Target, a HEAT repeat domain-containing protein from Myxococcota: MAEHLRYEPIDPLSWDEVEERVATGGPDLHKVPIAVSLYADDPARALELLLTLATHEDGTVRGNALLGFGHLARRFRALPRERVDPLLQAGLSDPHPHVRRQAHYGLADVDHFAPH
Starting binder, an antibody Fv with a heavy and a light chain: VH: EVKLVESGGGLVQPGGSLTLSCATSGFTFSSSWMYWVRQTPEKRLEWVAYIIGVVNLIYYSDAVKGRFTISRDNAKNTLFLQMSRLKSEDTAVYYCARNFFTIIAYWGQGTSVTVSS VL: DVVMTQTPLSLPVSLGDQASISCRSSQSLSLWSLSESLHWYLQKPGQSPKLLIYKVSKRFSGVPDRFSGSGSGTDFTLKISRVEAEDLGVYFCSQSQPLLPITFGGGTKLEIK

The two are predicted to dock like this:
């Protein structure tokens, strides 16, 4: 029943832990955009981080940042679309298939929860 | 070691054109945020343009929009600023720069552009 | 456009003095504006600007601990606890947030009395 639905629990991170992982670029960096977008208490700081990571060379990191825009839209029911939309649109034609997938889901959430 | 070396500055008449280059090394150029910043004769710093990481999004200051074009050649690790319809107020030292996070951090030595009638 | 206003424009000091430079922004924070988007640069004579303090209070690599930054909202301060000859030059504050225009203050010249 739920076995084809996979949970990967993403624990909250402190801002110090976020900064360390971003600085070192370790194997778990792709989890940072998800943890920050779901749990962070400062929307401006979360947005800056996602905007930064959405341009990362690793497609798993930048794709997860695009999904994270959707999470912020769900949580805050607003988002500065003029800053976010160019990244989502670029993601829809990204050479990395994970980025295209996450851009699709992120844009759908942003359109639904933070419409123009 | 991050290195940024600007070239292509010079004296040009109003309405003229000039292309600046910035040769880079010591970092992953294609995924970096790259900037042009100018310093006027009055020593004010003015952001000109930037190009964003792997996605190649481009932003211009209002003062140069429509007249200047930022571009890069990732195969040659080179940033460009194509300037047209130059005005006396474009006279400045032009710096190439690279990001630390989303912040202008590593600056070249600058190349001087003088627009004079 | 965010206007950054620095005071004083010129700050004469003796070596060993404490120095304090102010930067004010024309806009307060919005929900989506990072409050820590304020940075400081030093341009020594004949050199390009170099990043000194980022995100209000964090020292960039190689910056001595006699430099400190503070502030919030629209008001920010750079302090030098004991001025040395190598600290002389022009200090610029800057406001930048991703995908927005970047602006600089007008500069503060730190010079010997």
């Amino acid at each position: 029943m739920a076995e084809h639905l996979r949970y990967e629990p993403i624990d909250p991170l402190s801002w110090d832990e976020v900064e360390e992982r971003v600085a070192t670029g370790g194997p778990d960096l792709h989890k940072v955009p998800i943890a920050v977008s779901l749990y962070a208490d400062d929307p401006a700081r979360a947005l800056e981080l996602l905007l930064t990571l959405a341009t990362h060379e690793d497609g798993t990191v930048r794709g997860n940042a695009l999904l994270g825009f959707g999470h912020l839209a769900r949580r805050f029911r607003a988002l500065p679309r003029e800053r976010v939309d160019p990244l989502l649109q670029a993601g829809l034609s990204d050479p990395h298939p994970h980025v295209r997938r996450q851009a699709h889901y992120g844009l759908a959430d942003v359109d639904h929860f933070a419409p123009h | 070691e991050v290195k940024l070396v600007e070239s292509g500055g010079g004296l040009v008449q109003p309405g003229g054109s000039l292309t600046l280059s910035c040769a880079t090394s010591g970092f992953t150029f294609s995924s970096s945020w790259m900037y042009w910043v100018r310093q006027t004769p009055e020593k004010r710093l003015e952001w000109v343009a930037y190009i964003i990481g792997v996605v190649n999004l481009i932003y211009y200051s209002d003062a140069v929009k429509g007249r200047f074009t930022i571009s890069r050649d990732n195969a040659k690790n080179t940033l460009f600023l194509q300037m047209s319809r130059l005005k006396s107020e474009d006279t400045a030292v032009y710096y190439c720069a690279r990001n630390f996070f989303t912040i202008i951090a590593y600056w070249g030595q600058g190349t001087s552009v003088t627009v004079s009638s | 456009d965010v206007v950054m206003t620095q005071t004083p424009l010129s700050l004469p000091v003796s070596l060993g003095d404490q120095a304090s430079i102010s930067c004010r922004s024309s806009q307060s924070l919005s929900l989506w504006s990072l409050s820590e988007s304020l940075h400081w640069y030093l341009q020594k004579p004949g050199q390009s600007p170099k990043l000194l303090i980022y995100k209000v209070s964090k020292r960039f690599s190689g910056v001595p601990d006699r430099f400190s930054g503070s502030g919030s909202g629209t008001d920010f301060t750079l302090k030098i606890s004991r001025v040395e000859a190598e600290d002389l030059g022009v200090y610029f504050c800057s406001q930048s947030q991703p995908l927005l225009p970047i602006t600089f203050g007008g500069g503060t010249k730190l010079e010997i009395k």

The site lies on helices and the loops between them. Target Glu19, Val22, Pro43, Ala44, Arg45, Leu47, Glu48, Leu51, Thr52, Thr55, Arg62, Phe76, Arg83, Pro86 and Leu87 are helical, while Ala78, Leu79 and Pro80 sit in a loop. So the surface mixes greasy patches with charges of both signs.

On the starting binder, heavy-chain Trp33, Ile52 and Val54 gather around target Thr55, and heavy-chain Leu57 rests on Pro86 and Leu87. Light-chain Trp32 fills a largely nonpolar area around Pro43, Leu47, Phe76 and Pro80. Light-chain Lys58 pairs with Glu19, and light-chain Pro98, Leu99 and Leu100 lie near Leu51, Arg83 and Leu87. Residues are counted sequentially along each chain.

Structures and binding changes alike are computed here; nothing has been measured. Each mutant is compared with the running best, which at first is the starting binder.

## Heavy-chain T102S

Heavy-chain Thr102, in CDR-H3, hydrogen-bonds to target Glu48 and rests against Thr52. The substitution T102S keeps the hydroxyl but removes a methyl group. Can you tell, is this mutant predicted to be better, worse, or the same as the running best for binding the target?

Better, by prediction, and it becomes the running best. Yet Ser102 makes only slight contact with Glu48 and Thr52 in this model, so the contacts don't explain the gain. Perhaps the smaller side chain simply suits the space better.

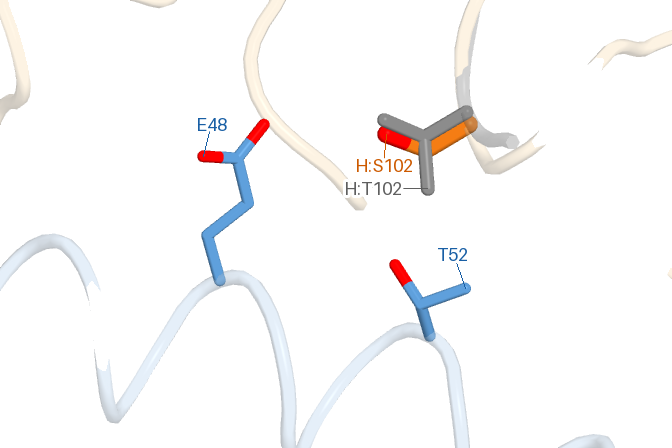
Heavy-chain T102S, with the old side chain gray, the new one orange, and target Glu48 and Thr52 blue. In every panel, a dashed line is a polar contact in that particular model; a bond that most other predictions lack is treated as absent in the text.

## Light-chain L99F

Light-chain Leu99, in CDR-L3, lies against target Arg83 and Leu87. The substitution L99F swaps a branched aliphatic side chain for a larger aromatic one. Does the mutant retain less predicted affinity for the target than the running best?

Yes, it is predicted to retain less, so Leu99 stays. Phe99 still meets Leu87 and now reaches Leu51, but its contact with Arg83 is gone. The likely reason is size: the bulkier ring seems to fit this spot less well.

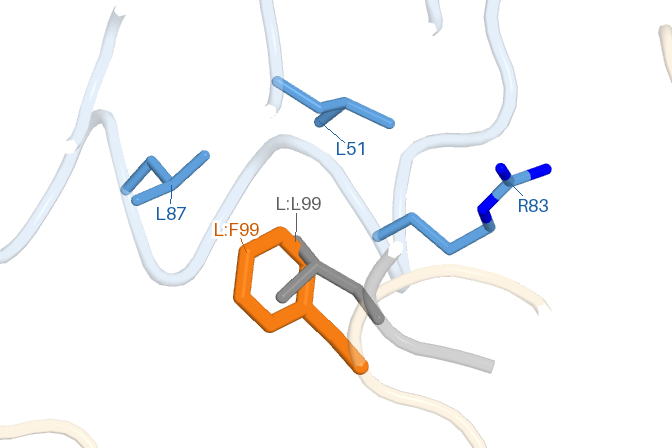
Light-chain L99F beside target Leu51, Arg83 and Leu87.

## Light-chain L31F

Light-chain Leu31, in CDR-L1, sits on target Pro43. The substitution L31F again puts a ring in place of leucine. After it, is the predicted binding to the target going down?

Yes, it is predicted to go down, and the running best is unchanged. Phe31 still covers Pro43, so the list of contacts doesn't account for the loss. The added bulk may be poorly accommodated.

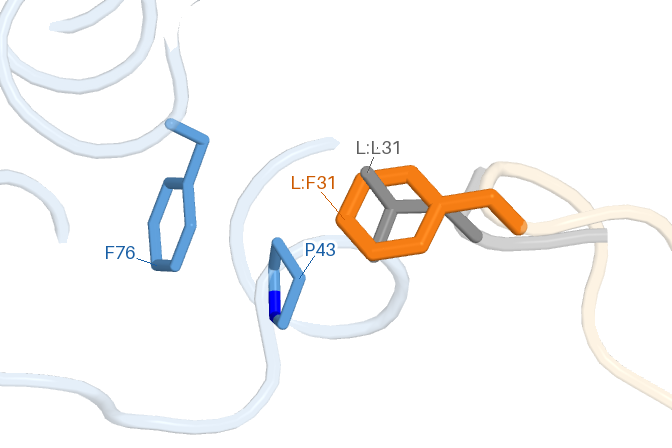
Light-chain L31F beside target Pro43 and Phe76.

## Heavy-chain Y59R

Heavy-chain Tyr59, in CDR-H2, only grazes target Pro86. The substitution Y59R trades an aromatic ring for a long, positively charged chain. I'm curious whether you expect it to leave the target bound more firmly than the running best does.

No, less firmly, according to the prediction, so Tyr59 remains. Arg59 finds no lasting partner on the target. A charge probably gains little beside nonpolar Pro86.

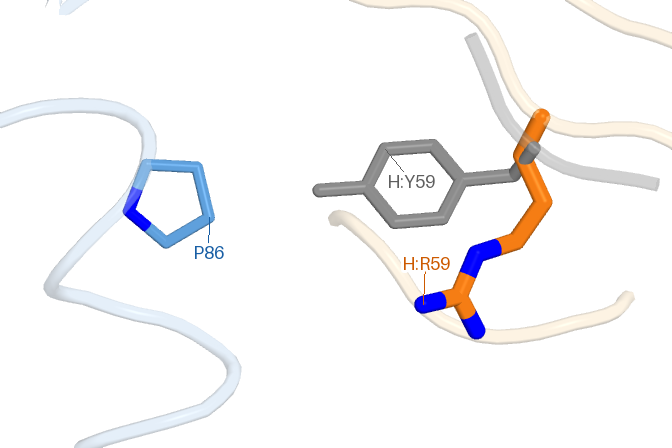
Heavy-chain Y59R beside target Pro86.

## Light-chain S37R

Light-chain Ser37, in CDR-L1, has slight contact with target Glu48. The substitution S37R brings in a much larger side chain whose positive charge is opposite to that of Glu48. Could I trouble you to assess whether this makes a better or a worse binder?

A much worse binder, by prediction, and Ser37 is kept. The model gives no reliable placement for the mutant, so there are no new contacts to read. Bulk is a plausible culprit, and the opposite charge nearby is evidently not enough to rescue the prediction.

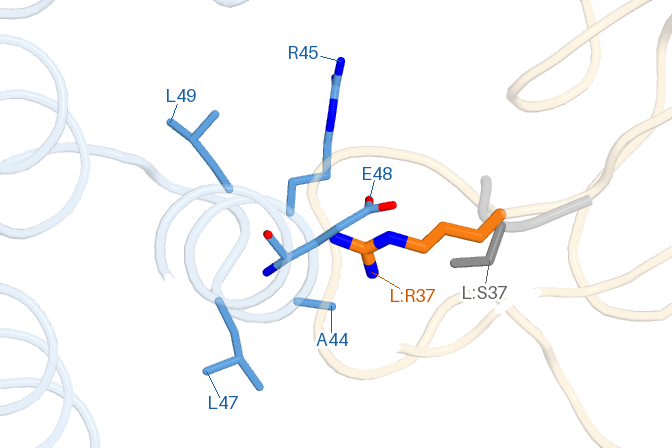
Light-chain S37R laid onto the earlier design's pose, with target Ala44, Arg45, Leu47, Glu48 and Leu49.

## Light-chain P98A

Light-chain Pro98, in CDR-L3, rests on target Glu48 and Leu51, and its backbone hydrogen-bonds to Arg83. The substitution P98A leaves a smaller, less rigid residue. Is this mutant predicted to be better, worse, or the same as the running best?

Better, the prediction says, and P98A joins T102S in the running best. Ala98 still touches Leu51, and its backbone now hydrogen-bonds to both Glu48 and Arg83. The extra hydrogen bond may contribute, as may the smaller size.

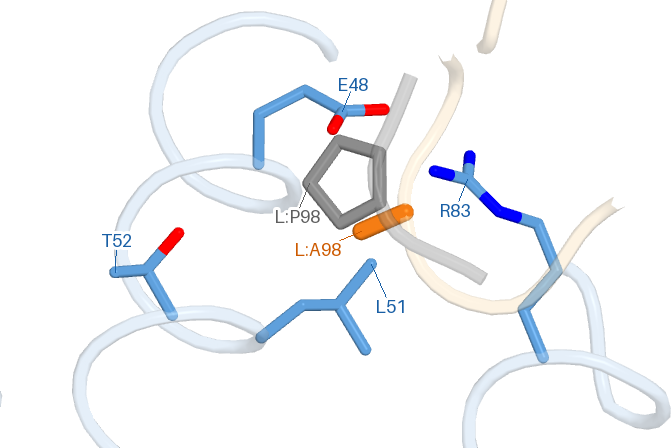
Light-chain P98A beside target Glu48, Leu51, Thr52 and Arg83.

## Light-chain A98V

The same position changes again. Light-chain Ala98 has its two backbone hydrogen bonds, to target Glu48 and Arg83, and its contact with Leu51. The substitution A98V adds a branched, nonpolar side chain. Does the mutant hold less predicted affinity than the running best?

Yes, far less, by prediction, so Ala98 stays. Val98 keeps both hydrogen bonds and the Leu51 contact, and even adds contact with Glu48. Those hydrogen bonds are therefore not sufficient by themselves. Valine's extra bulk is the likelier problem, which also fits alanine's advantage over proline.

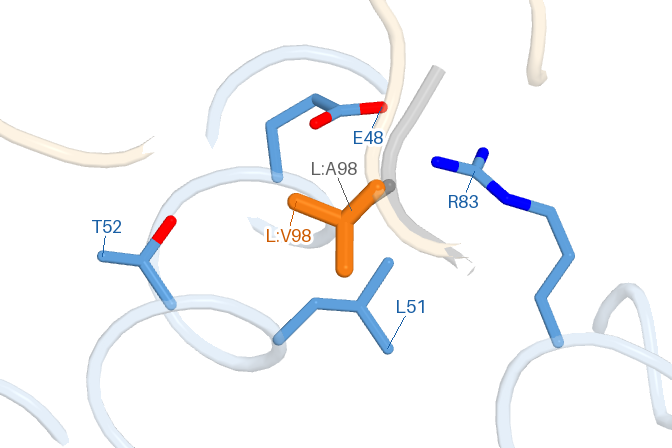
Light-chain A98V beside target Glu48, Leu51, Thr52 and Arg83.

## Light-chain S33T

Light-chain Ser33, in CDR-L1, lightly brushes target Ala44. The substitution S33T retains the hydroxyl and adds a methyl group. Is the predicted binding going down after this change?

No, it is predicted to go up instead, and S33T joins the running best. Thr33 has the same slight contact with Ala44, so the contacts leave the improvement unexplained. The additional methyl may help in a way they don't capture.

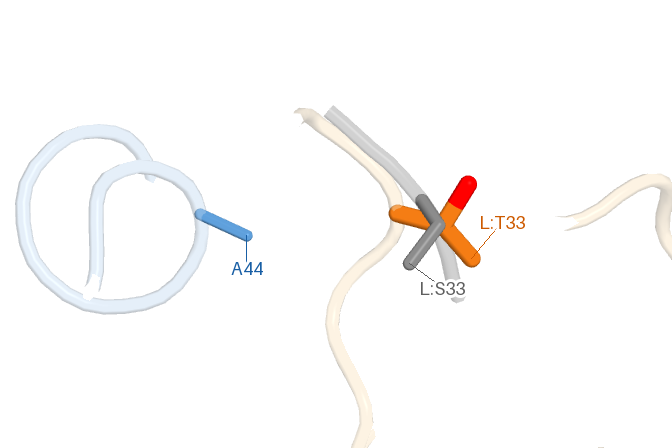
Light-chain S33T beside target Ala44.

## Heavy-chain F101L

Heavy-chain Phe101, in CDR-H3, lies on target Val22. The substitution F101L keeps the side chain nonpolar but removes the ring. Would you say this leaves the target bound more firmly than the running best does?

No, about as firmly, by prediction, and Phe101 is retained. Leu101 makes only light contact with Val22 and Thr52. Since the looser contact costs nothing noticeable, the ring's hold on Val22 is probably not critical.

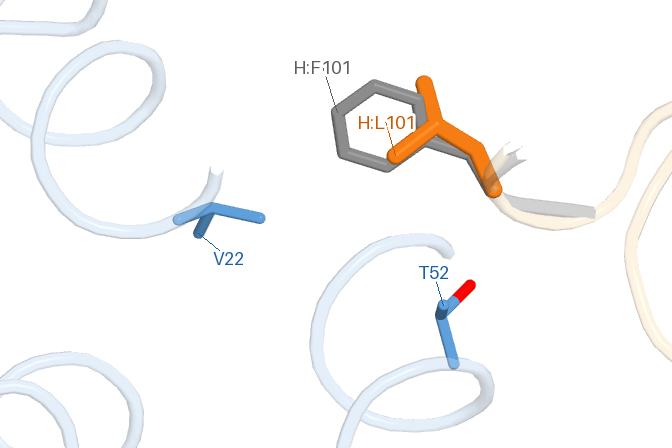
Heavy-chain F101L beside target Val22 and Thr52.

## Light-chain L31S

Return to light-chain Leu31, still resting on target Pro43. The substitution L31S makes the side chain smaller and polar. Does this turn the running best into a better or a worse binder?

A worse one, by prediction, so Leu31 stays. Ser31 loses Pro43 and just reaches Ala44. Nearby, light-chain Trp32 gives up Leu47 and Pro80, although Thr33 picks up Pro80 and a backbone hydrogen bond to Arg83. Losing nonpolar surface next to proline is the likely cost.

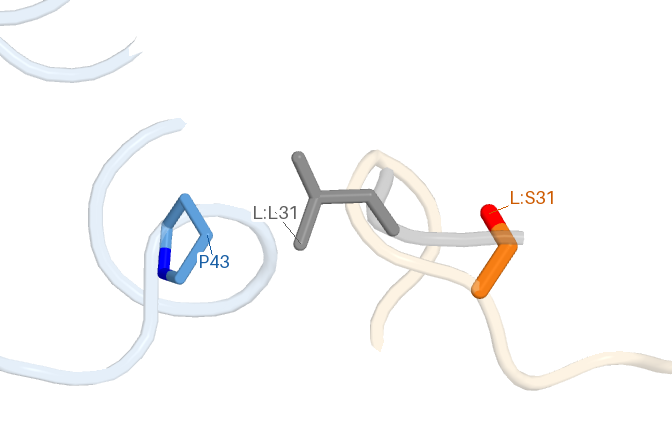
Light-chain L31S beside target Pro43.

## Heavy-chain Y59F

Heavy-chain Tyr59 is also revisited, with its faint touch on target Pro86. The substitution Y59F removes only the hydroxyl and keeps the ring. Is this mutant predicted to be better, worse, or the same as the running best?

About the same, by prediction, and Tyr59 is kept. Phe59 has no steady contact with the target. The hydroxyl therefore seems dispensable, whereas arginine's charge at this position was not tolerated as well.

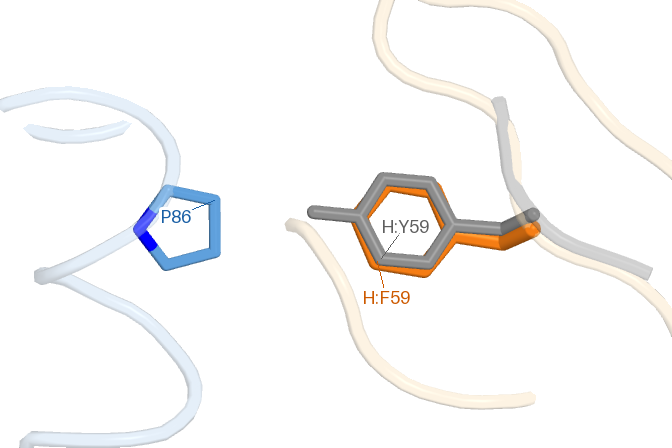
Heavy-chain Y59F beside target Pro86.

## Light-chain K58N

Light-chain Lys58, in CDR-L2, forms a salt bridge with target Glu19. The substitution K58N gives a shorter, uncharged side chain. Does the mutant retain less predicted affinity than the running best?

No, it is predicted to retain about the same, and Lys58 stays. Asn58 has no steady contact, and in this model light-chain Glu36 also loses its salt bridge with target Arg45. Salt bridges at an exposed edge can add little, which may be the case here.

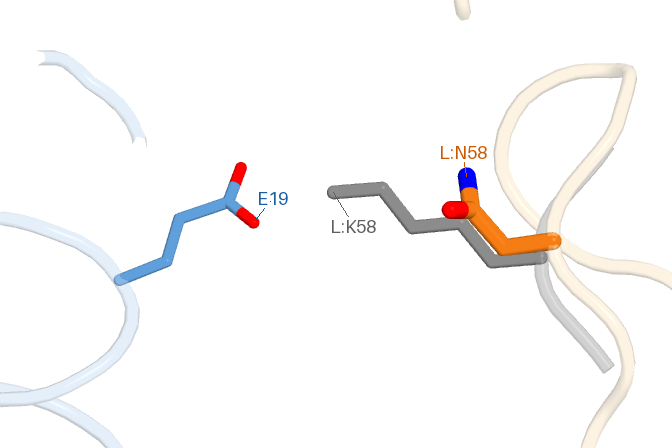
Light-chain K58N beside target Glu19.

## Light-chain E36L

Light-chain Glu36, in CDR-L1, pairs with target Arg45 but also lies near Glu19, whose charge matches its own. The substitution E36L replaces the charge with a nonpolar side chain. Is the predicted binding going down?

Yes, it is predicted to go down a long way, so Glu36 stays. Leu36 has no steady contact; light-chain Leu34 gains Ala44, and heavy-chain Val54 loses Arg62. The missing salt bridge can't be the whole story, because K58N lost it too and held level. A nonpolar side chain may simply suit these charged surroundings badly.

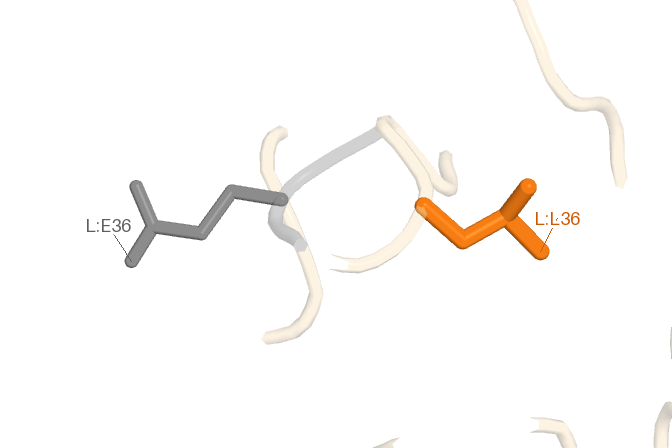
Light-chain E36L, with the old binder laid onto the new pose; no target residue is close enough to be drawn.

## Heavy-chain F101Y

Heavy-chain Phe101 comes up once more, against target Val22. The substitution F101Y keeps the ring and adds a hydroxyl. Do you expect the target to be bound more firmly than by the running best?

No, about as firmly, by prediction, and Phe101 remains. Tyr101 still covers Val22, though light-chain Glu36 again loses its salt bridge with Arg45. The added hydroxyl seems to bring no net benefit.

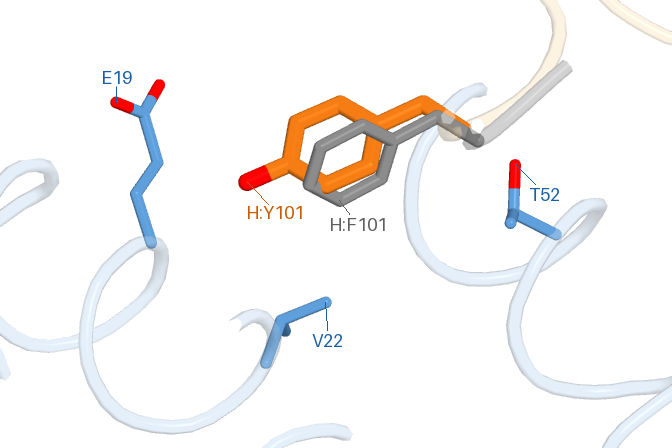
Heavy-chain F101Y beside target Glu19, Val22 and Thr52.

## The final design

The overall best carries heavy-chain T102S with light-chain P98A and S33T, and is predicted to bind far better than the starting binder. In its confident model, heavy-chain Ser102 does hydrogen-bond to target Glu48.

Final binder: VH: EVKLVESGGGLVQPGGSLTLSCATSGFTFSSSWMYWVRQTPEKRLEWVAYIIGVVNLIYYSDAVKGRFTISRDNAKNTLFLQMSRLKSEDTAVYYCARNFFSIIAYWGQGTSVTVSS VL: DVVMTQTPLSLPVSLGDQASISCRSSQSLSLWTLSESLHWYLQKPGQSPKLLIYKVSKRFSGVPDRFSGSGSGTDFTLKISRVEAEDLGVYFCSQSQALLPITFGGGTKLEIK

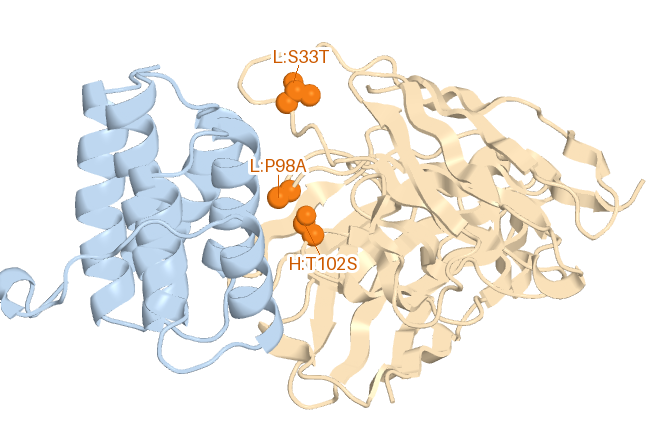
The whole final complex, target pale blue and binder pale orange, with the side chains that differ from the start as orange spheres.

## What this target wants from a binder

The predictions favor a small residue at light-chain 98, where alanine does better than proline and much better than valine, while the backbone bonds to Glu48 and Arg83. At light-chain 31 and 99, they favor leucine beside Pro43 and Leu87: phenylalanine is worse at both, and serine is worse at 31.

They also favor serine over threonine at heavy-chain 102 and threonine over serine at light-chain 33, though the contacts explain neither. Light-chain 36 is better as glutamate than leucine, but its salt bridge with Arg45 is not clearly the reason. Light-chain Lys58 can lose its charge at little predicted cost.

Heavy-chain 101 accepts phenylalanine, leucine or tyrosine, and heavy-chain 59 accepts tyrosine or phenylalanine. Arginine is best avoided at heavy-chain 59, and especially at light-chain 37. Heavy-chain Trp33 and light-chain Trp32 make broad or repeated contacts in the models, but no substitution tests them, so their importance remains an assumption.